The starting design is an antibody Fv set against a bacterial pyridoxamine 5'-phosphate oxidase family protein. All structures and binding outcomes here are computer predictions, not measurements.

Target sequence: MAQTNDHEMVSIYPFSDEEVDQLMDHSNECVLMWATRDGWPVGVTHAFVWRDGKVWLTFGSHRHRAEAIRRDPRVSVVVSSAGYPRRSSKGMPSGSITMKGRGEFFDDDHTKHWFYRASAVRDFPTRDP

Starting design: VH: EVKLHQSGAELVNPGASVKISCKAPGYTSTFSMTEWVKQRPGHGLEWIGEILPKNGFTNYNEKFKDKATFTADTSSNTAYMQLSSLTSDDSAVYYCAKSSLLYWGQGTTVTVSS VL: DIELTQSPSSMYASLGERVTITCKASQDIGKFLNWFQQKPGKSPKTLIYHSRLLEDGVPSRFSGSGSGQDYSLIISSLEFEDMGIYYCLQYYGLPLTFGGGTKLELK

Structure prediction before any mutation:
Amino acid sequence: MAQTNDHEMVSIYPFSDEEVDQLMDHSNECVLMWATRDGWPVGVTHAFVWRDGKVWLTFGSHRHRAEAIRRDPRVSVVVSSAGYPRRSSKGMPSGSITMKGRGEFFDDDHTKHWFYRASAVRDFPTRDP
Amino acid sequence: EVKLHQSGAELVNPGASVKISCKAPGYTSTFSMTEWVKQRPGHGLEWIGEILPKNGFTNYNEKFKDKATFTADTSSNTAYMQLSSLTSDDSAVYYCAKSSLLYWGQGTTVTVSS
Amino acid sequence: DIELTQSPSSMYASLGERVTITCKASQDIGKFLNWFQQKPGKSPKTLIYHSRLLEDGVPSRFSGSGSGQDYSLIISSLEFEDMGIYYCLQYYGLPLTFGGGTKLELK
């Protein structure tokens, strides 16, 4: 999994810490961005969990993004109120944030299990990791 | 709306075992844990443990690790909890739940005759 | 284990009254807390997940708030159908643990 610990917020309106927290709580989807080997910025939409001040994601270790992030762990994450909200969007602030950070990978069962528990409240129909 | 269906009530003798089933709809995710919960009057709700149906990983509350055993059959979307060496303290309503306890089964009453 | 202390353990309230039930965790649980309602003879029904997110089909008079160790369930205007026992649950860490419950009765 990748996580980010550094961020820079960009919005039309100034966000308070509470508004950032509400946006992160109500959103199911972010855009994860990384650099290719030759330096192109690329990104995908991705489900995430917000926990302990970090963005947590899961994807296959064989994916190009996993290799790229291991090579250069700098990533950006965007969360927007226009994205895919959780089943309830009550209280979601309008706008978006951009976070800069470094990806770090975890593969232990403890981390996987809490991630699955946290992500399961997201609603879902069937989903494969 | 997710609806979980549990097997029916059990009246059993001390020392016996019982196996409770919990069937989830086919559209529910095998990545979500199936949680098991015990409820007795005066003891509130107690988490027994969980199983991840996709791969069979389990986590047991230490209090119940010698009492309960979880299994799952992904082809039928059914999880099972076996309770062994039953005593009167095991008389309770047992629930299954999914998606971090967002969705609950109807409960299975187990009565251990004394 | 992470302990959840609910307050009050029971209460009486009038129709239309604003009701607040609290759940205090023994450590920071990062908003990984759900609220349930249970009526006699029935299974628990989820009202709020992740501290403040309203489950589908739950009336908007229910809301949740809190972070860190301190969480609240609020009923803005009590209805007759809101009688029952309310529980909090943390799913931040193992073992998962429940609060002791709050029995809500109408005057």
């Amino acid at each position: 999994m990748a996580q980010t610990n550094d961020h820079e917020m960009v919005s039309i309106y100034p966000f308070s810490d509470e508004e950032v927290d509400q946006l992160m709580d109500h959103s199911n989807e972010c855009v994860l961005m990384w650099a290719t080997r030759d330096g192109w910025p690329v990104g995908v939409t991705h489900a995430f969990v917000w926990r302990d001040g970090k963005v947590w994601l899961t994807f296959g270790s064989h994916r190009h993004r996993a290799e790229a992030i291991r090579r250069d762990p700098r990533v950006s994450v965007v969360v927007s109120s226009a994205g895919y909200p959780r089943r309830s969007s009550k209280g979601m602030p309008s706008g978006s944030i951009t976070m800069k950070g470094r990806g770090e990978f975890f593969d232990d069962d403890h981390t996987k299990h809490w991630f699955y528990r946290a992500s399961a409240v997201r609603d879902f129909p069937t989903r494969d990791p | 709306e997710v609806k979980l269906h549990q097997s029916g009530a059990e009246l059993v003798n001390p020392g016996a075992s019982v196996k409770i089933s919990c069937k989830a709809p086919g559209y529910t995710s095998t990545f979500s844990m199936t949680e098991w919960v015990k409820q007795r009057p005066g003891h509130g709700l107690e988490w027994i443990g969980e199983i991840l149906p996709k791969n069979g990983f389990t986590n047991y509350n230490e209090k119940f690790k010698d009492k309960a055993t979880f299994t799952a059959d992904t082809s039928s979307n059914t999880a099972y909890m076996q309770l062994s060496s039953l005593t009167s303290d095991d008389s309770a309503v047992y629930y299954c739940a999914k998606s971090s306890l967002l969705y609950w089964g109807q409960g299975t009453t187990v009565t251990v005759s004394s | 284990d992470i302990e959840l202390t609910q307050s009050p353990s029971s209460m009486y309230a009038s129709l239309g009254e604003r009701v607040t039930i609290t759940c205090k965790a023994s450590q920071d649980i990062g908003k990984f807390l759900n609220w349930f309602q249970q009526k006699p003879g029935k299974s628990p029904k989820t009202l709020i997940y992740h501290s403040r997110l309203l489950e589908d089909g739950v009336p908007s008079r229910f809301s949740g708030s809190g972070s860190g160790q301190d969480y609240s369930l609020i009923i803005s205007s009590l209805e007759f159908e809101d009688m029952g026992i309310y529980y909090c649950l943390q799913y931040y860490g193992l073992p998962l643990t429940f609060g002791g419950g709050t029995k809500l009765e109408l005057k």

Binder residues carry H: for the heavy chain or L: for the light, numbered sequentially along each. Target residues have no prefix.

Both chains meet the target's helical stretch from H113 to V121. In CDR-H2, H:E50 forms a salt bridge with R117, H:L52 rests on Y116 and H:N59 hydrogen-bonds to H113. The light chain also reaches the strand carrying V49 and R51, and pairs L:K31 and L:R52 with D21 and D25 on another helix. Each candidate is built on the incumbent, the best design so far, and compared with it.

Give me a call on Y to L at position H:27, E to D at H:50, L to F at L:54 and Y to R at L:91: keep, cut or indifferent? Cut; predicted binding worsens. The pose shifts, and L:R91 only grazes R117 and V121, where the tyrosine packed. A positive charge beside R117 may be unwelcome, though the blame cannot be assigned. H:D50 retains the salt bridge, while the other replacements make little or no contact.

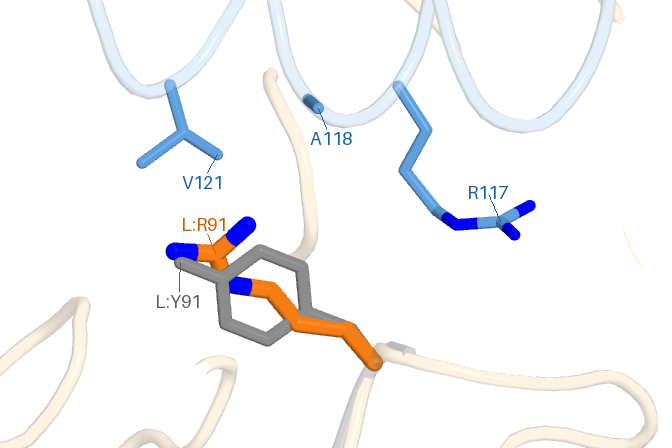
Y to R at L:91 beside R117, A118 and V121, with the old side chain gray, the new one orange and target residues blue. Dashes in these pictures mark polar contacts in a single prediction; the text goes by what most predictions agree on, which may be fewer bonds.

Had the candidate carried S to V at position H:100 and L to N at L:53, would it hold the target more firmly? Yes, more firmly in the prediction. In CDR-H3, valine gives up serine's hydrogen bond to the R117 backbone and packs against R117 and V121, a plausible fit for a small nonpolar group. L:N53 trades packing on H26 and R86 for a hydrogen bond to H26. Both replacements enter the incumbent.

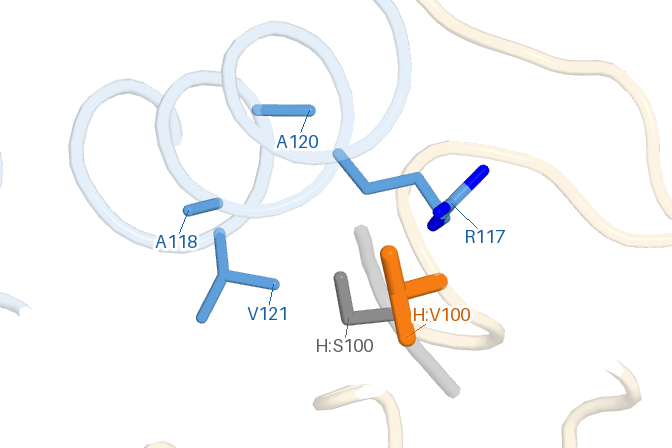
S to V at H:100, with R117, A118, A120 and V121.

Would I regret ordering F to G at position H:31, H to L at L:50, Y to M at L:92 and L to V at L:94? Probably; predicted binding gets far worse. No reliable pose emerges, so the new contacts are unknown. Previously, H:F31 lay on Y116, L:Y92 bonded to R51 and D52, L:L94 packed on R117 and L:H50 brushed D25. Disturbing these together may remove too much support.

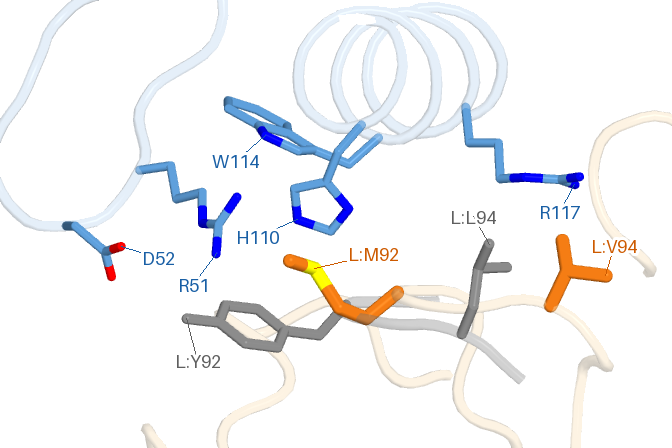
Y to M at L:92 and L to V at L:94, with R51, D52, H110, W114 and R117.

What happens to affinity when G to D at position L:93 is introduced? Predicted affinity rises. This CDR-L3 glycine had no lasting contact, whereas aspartate hydrogen-bonds to H110. A carboxylate is a good partner for histidine, and the new bond probably explains the gain, even though L:K31 stops packing on D25. L:D93 joins the incumbent.

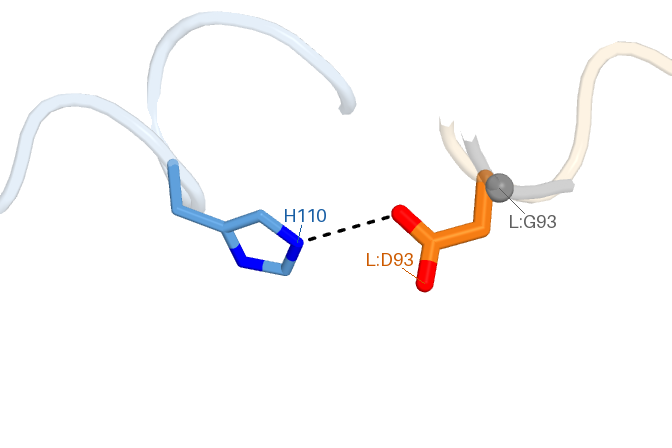
G to D at L:93, with H110.

Tell me whether N to S at position H:59, together with F to Y at L:32, affects binding. It doesn't appear to in the prediction. The shorter serine loses the hydrogen bond to H113. L:Y32 keeps the ring's packing on R51 and A118, loses V49 and gains a hydrogen bond to the W50 backbone. The replacements could cancel or could each be neutral, and neither is retained.

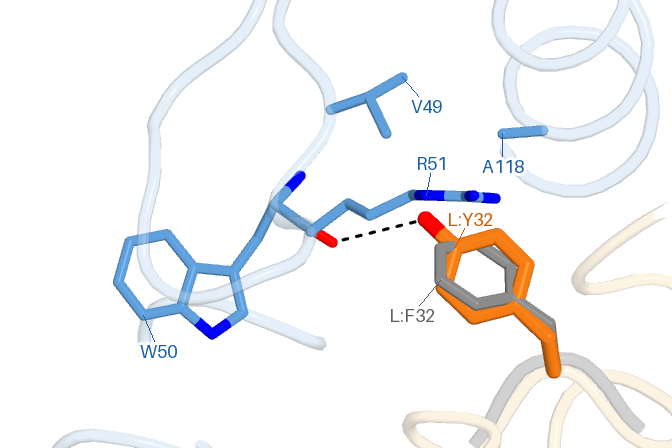
F to Y at L:32, with V49, W50, R51 and A118.

Keep, cut or indifferent on M to P at position H:33, N to L at H:55, F to S at H:57 and Y to R at H:103? Keep; predicted binding improves. H:P33 packs on Y116 and A120, where methionine touched H113. H:L55 turns an idle position into packing on K112, H113 and Y116. H:S57 loses D109 but hydrogen-bonds to H113, and H:R103 keeps F124 while losing R127.

Nearby, H:F31 gains a backbone hydrogen bond with Y116, and H:K54 settles against that residue too. Fuller coverage of the helix may explain the gain, although no single replacement can be credited. All four pass into the incumbent.

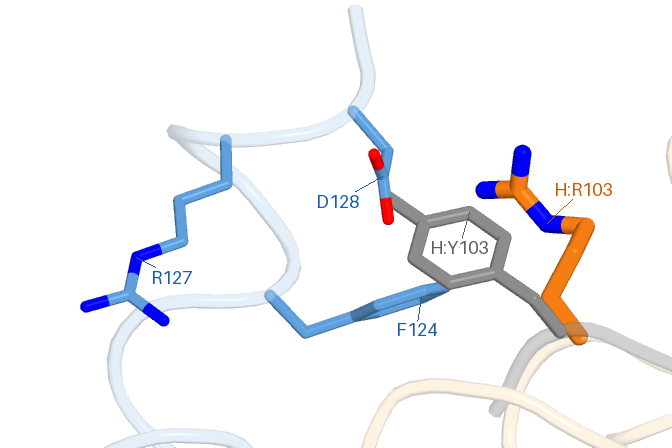
Y to R at H:103, with F124, R127 and D128.

Would the binder hold on more firmly with V to S at position H:100? No, it is predicted to hold far less firmly. Serine regains its bond to the R117 backbone but gives up the packing on R117 and V121. The H:F31 backbone bond and H:K54 packing at Y116 also disappear, as does H:L55's contact with H113. This lone reversal suggests that valine helps seat the neighboring loops.

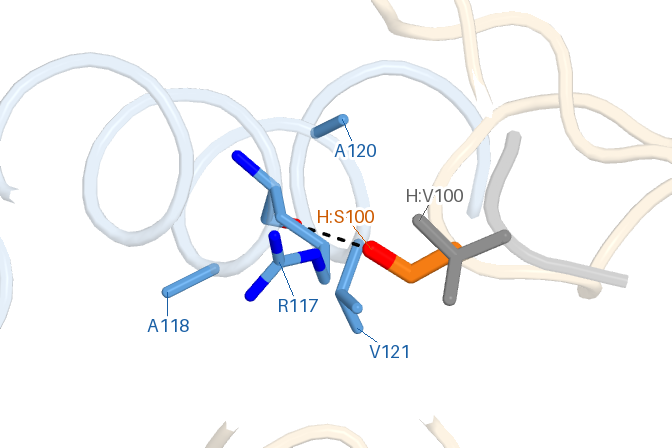
V to S at H:100, with R117, A118, A120 and V121.

Is T to I at position H:28, with S to D at H:32, L to I at H:52 and Y to S at L:91, an order I'd regret? Probably; modelled binding is much worse. H:I28 reaches F124, H:D32 meets A120, and H:I52 adds H113 to its Y116 contact. However, L:S91 loses the packing on V121, and the H:F31 backbone bond goes. Removing a ring or placing a charge against alanine could each be costly.

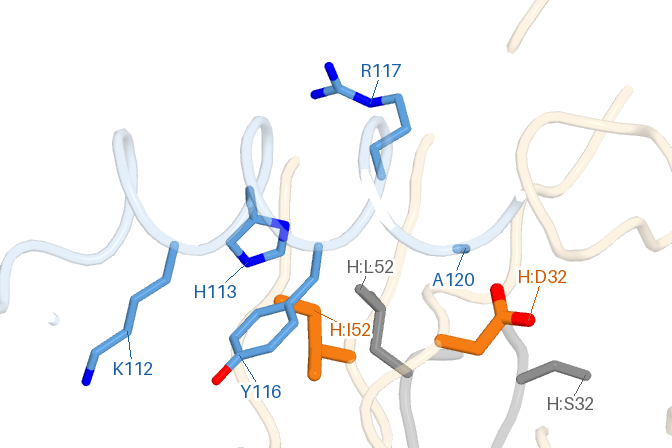
L to I at H:52 and S to D at H:32, with K112, H113, Y116, R117 and A120.

What does Y to W at position L:91 do to affinity? Predicted affinity holds steady. Tryptophan keeps V121 and adds A118, while L:F32 loses A118 and V49. The larger ring seems to take over part of its neighbor's surface for no net benefit. The incumbent keeps tyrosine.

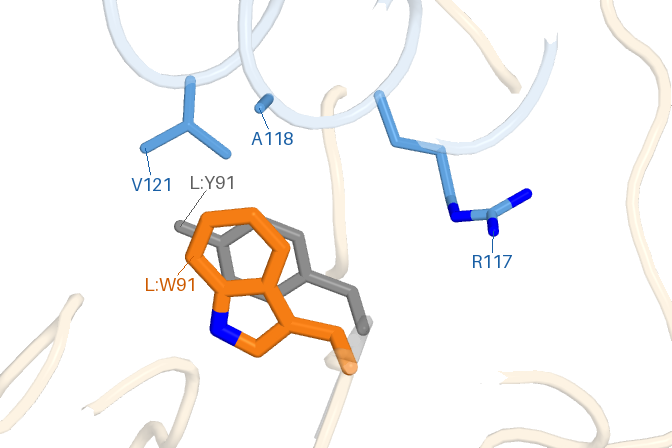
Y to W at L:91, with R117, A118 and V121.

Tell me whether S to I at position H:99, with V to S at H:100, affects binding. It seems to: predicted binding weakens sharply. The pose moves, H:I99 packs on R117 where serine met F124, and H:S100 merely skims the helix. H:F31's backbone bond and H:K54's packing at Y116 are lost. An isoleucine next door does not appear to stand in for the valine.

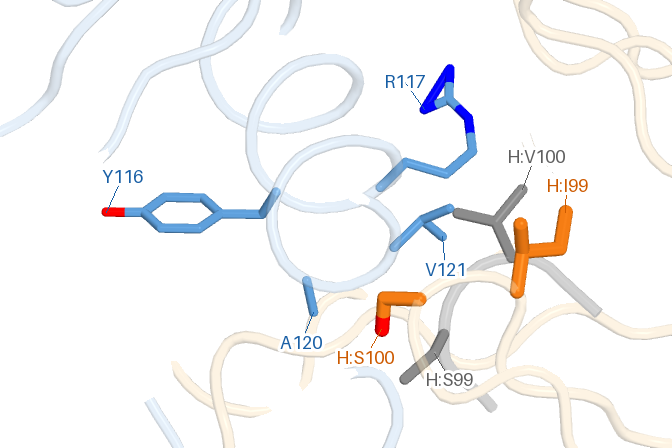
V to S at H:100 and S to I at H:99, with Y116, R117, A120 and V121, the old binder laid onto the new pose.

What's the call on F to R at position H:31: keep, cut or indifferent? Indifferent; predicted binding is flat. Both residues hydrogen-bond to Y116 through their backbone, which may be why such different side chains serve equally. L:H50 gains a bond to D25 without evident benefit. Phenylalanine stays.

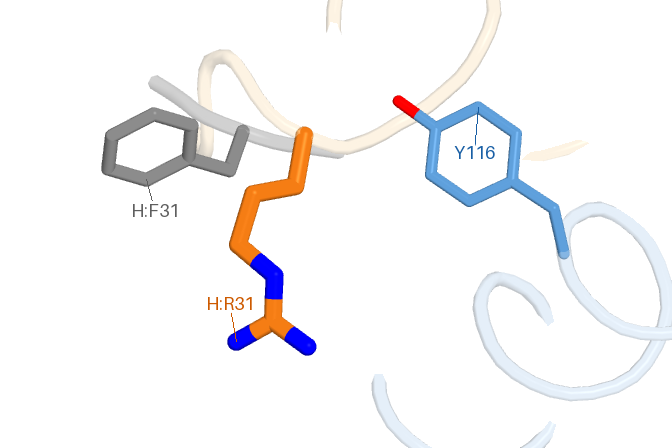
F to R at H:31, with Y116.

Had V to S at position H:100 come with Y to W at L:91, would the grip be firmer? No, the predicted grip is weaker. Tryptophan covers A118 and V121, but serine again exchanges valine's packing for the R117 backbone bond, and the H:F31 and H:K54 contacts with Y116 go. The drop is smaller than with serine alone, so the larger ring may compensate in part.

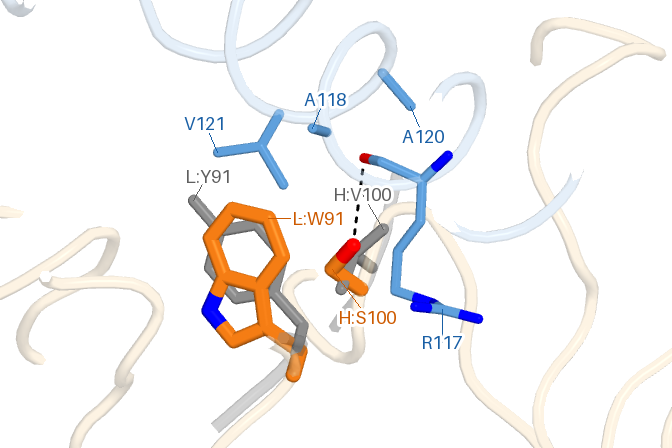
Y to W at L:91 and V to S at H:100, with R117, A118, A120 and V121.

Would I regret ordering N to S at position H:59 alone? Not really; predicted binding is about the same. The hydrogen bond to H113 fades to a faint touch, so it seems dispensable here, perhaps because H:L55 and H:S57 also hold that histidine. The incumbent keeps asparagine.

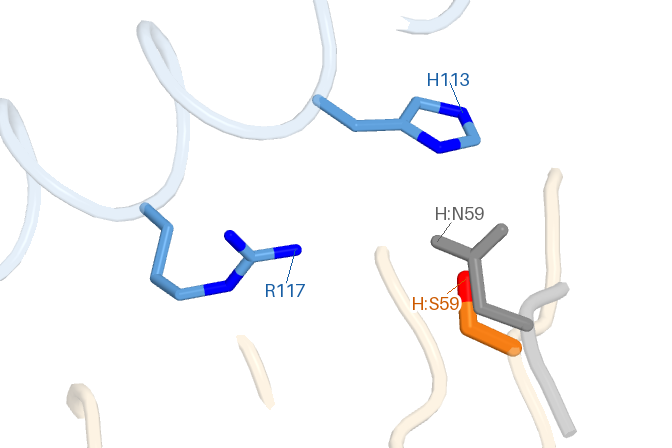
N to S at H:59, with H113 and R117.

What happens to affinity with F to Y at position H:31, S to L at H:57, V to S at H:100 and R to S at L:52? Computed affinity falls. H:Y31 packs on H7 and Y116 in place of the backbone bond, and H:L57 trades its H113 hydrogen bond for packing on D109, K112 and H113. L:S52 bonds to H26, which arginine only brushed. H:S100 again forfeits valine's packing and is the likeliest culprit, given its effect alone.

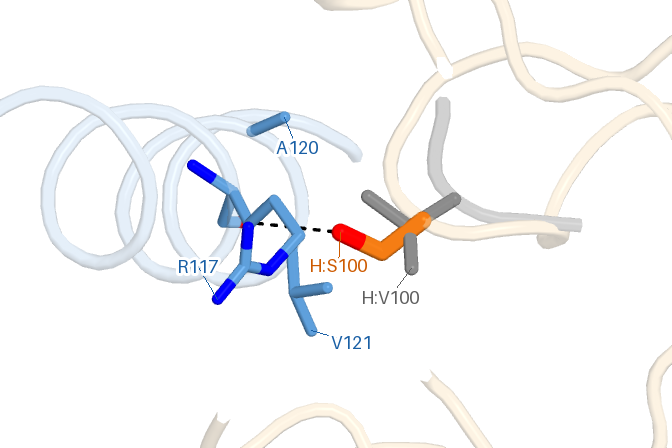
V to S at H:100, with R117, A120 and V121.

Tell me whether E to L at position H:50, with L to P at H:55, affects binding. It seems to: predicted binding weakens. Neither new residue keeps steady contact with the target. The R117 salt bridge goes, as does leucine's packing on K112, H113 and Y116. Proline may also reshape CDR-H2, but the two losses cannot be weighed separately.

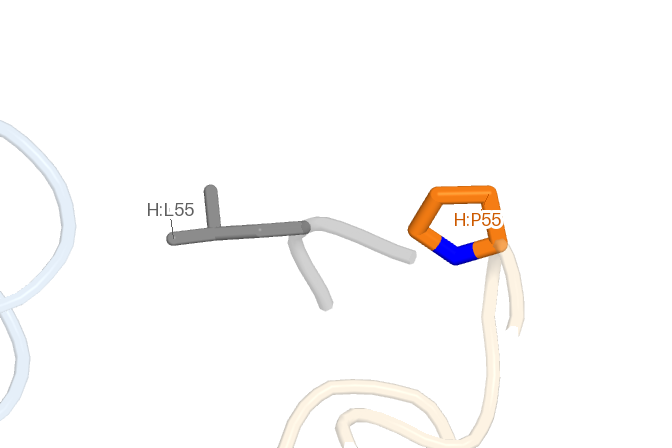
L to P at H:55, the old binder laid onto the new pose, with no target residue close enough to draw.

Give me a call on S to Y at position H:32 and Y to E at L:92: keep, cut or indifferent? Cut; predicted binding worsens. Where serine barely reached Y116, H:Y32 packs on A120, F124 and P125 and bonds to the D123 backbone. L:E92 forms a salt bridge with R51 but surrenders tyrosine's packing and hydrogen bonds at R51 and D52. That loss may outweigh the gains, though the contacts do not settle it.

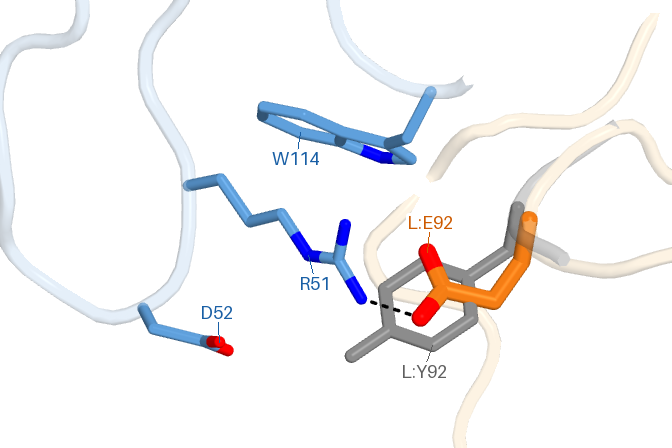
Y to E at L:92, with R51, D52 and W114.

The best design overall carries H:P33, H:L55, H:S57, H:V100, H:R103, L:N53 and L:D93. It is predicted to bind far better than the starting design, with moderate confidence in the modelled interface.

Its sequence: VH: EVKLHQSGAELVNPGASVKISCKAPGYTSTFSPTEWVKQRPGHGLEWIGEILPKLGSTNYNEKFKDKATFTADTSSNTAYMQLSSLTSDDSAVYYCAKSVLLRWGQGTTVTVSS VL: DIELTQSPSSMYASLGERVTITCKASQDIGKFLNWFQQKPGKSPKTLIYHSRNLEDGVPSRFSGSGSGQDYSLIISSLEFEDMGIYYCLQYYDLPLTFGGGTKLELK

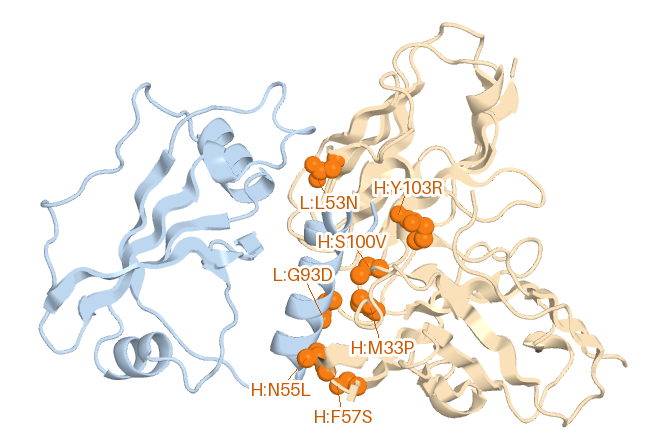
The whole final complex, with the target pale blue, the binder pale orange and side chains that differ from the start as orange spheres.

For this target, the predictions favor close, largely nonpolar packing along the helix from K112 to F124. The clearest preferences are valine over serine at H:100, against R117 and V121, and aspartate over glycine at L:93, facing H110. An aromatic ring at L:91 suits V121, with tyrosine and tryptophan about equal.

With evidence only from grouped replacements, they also favor H:P33 and H:L55 around Y116, an acid at H:50 for R117, and tyrosine at L:92 for R51 and D52. H:31 tolerates arginine and H:59 tolerates serine, without gain. The predictions argue against serine at H:100 and, less certainly, against losing the ring at L:91 or L:92. Extra contacts do little for a candidate when the existing hold on Y116, R117 and V121 is given up.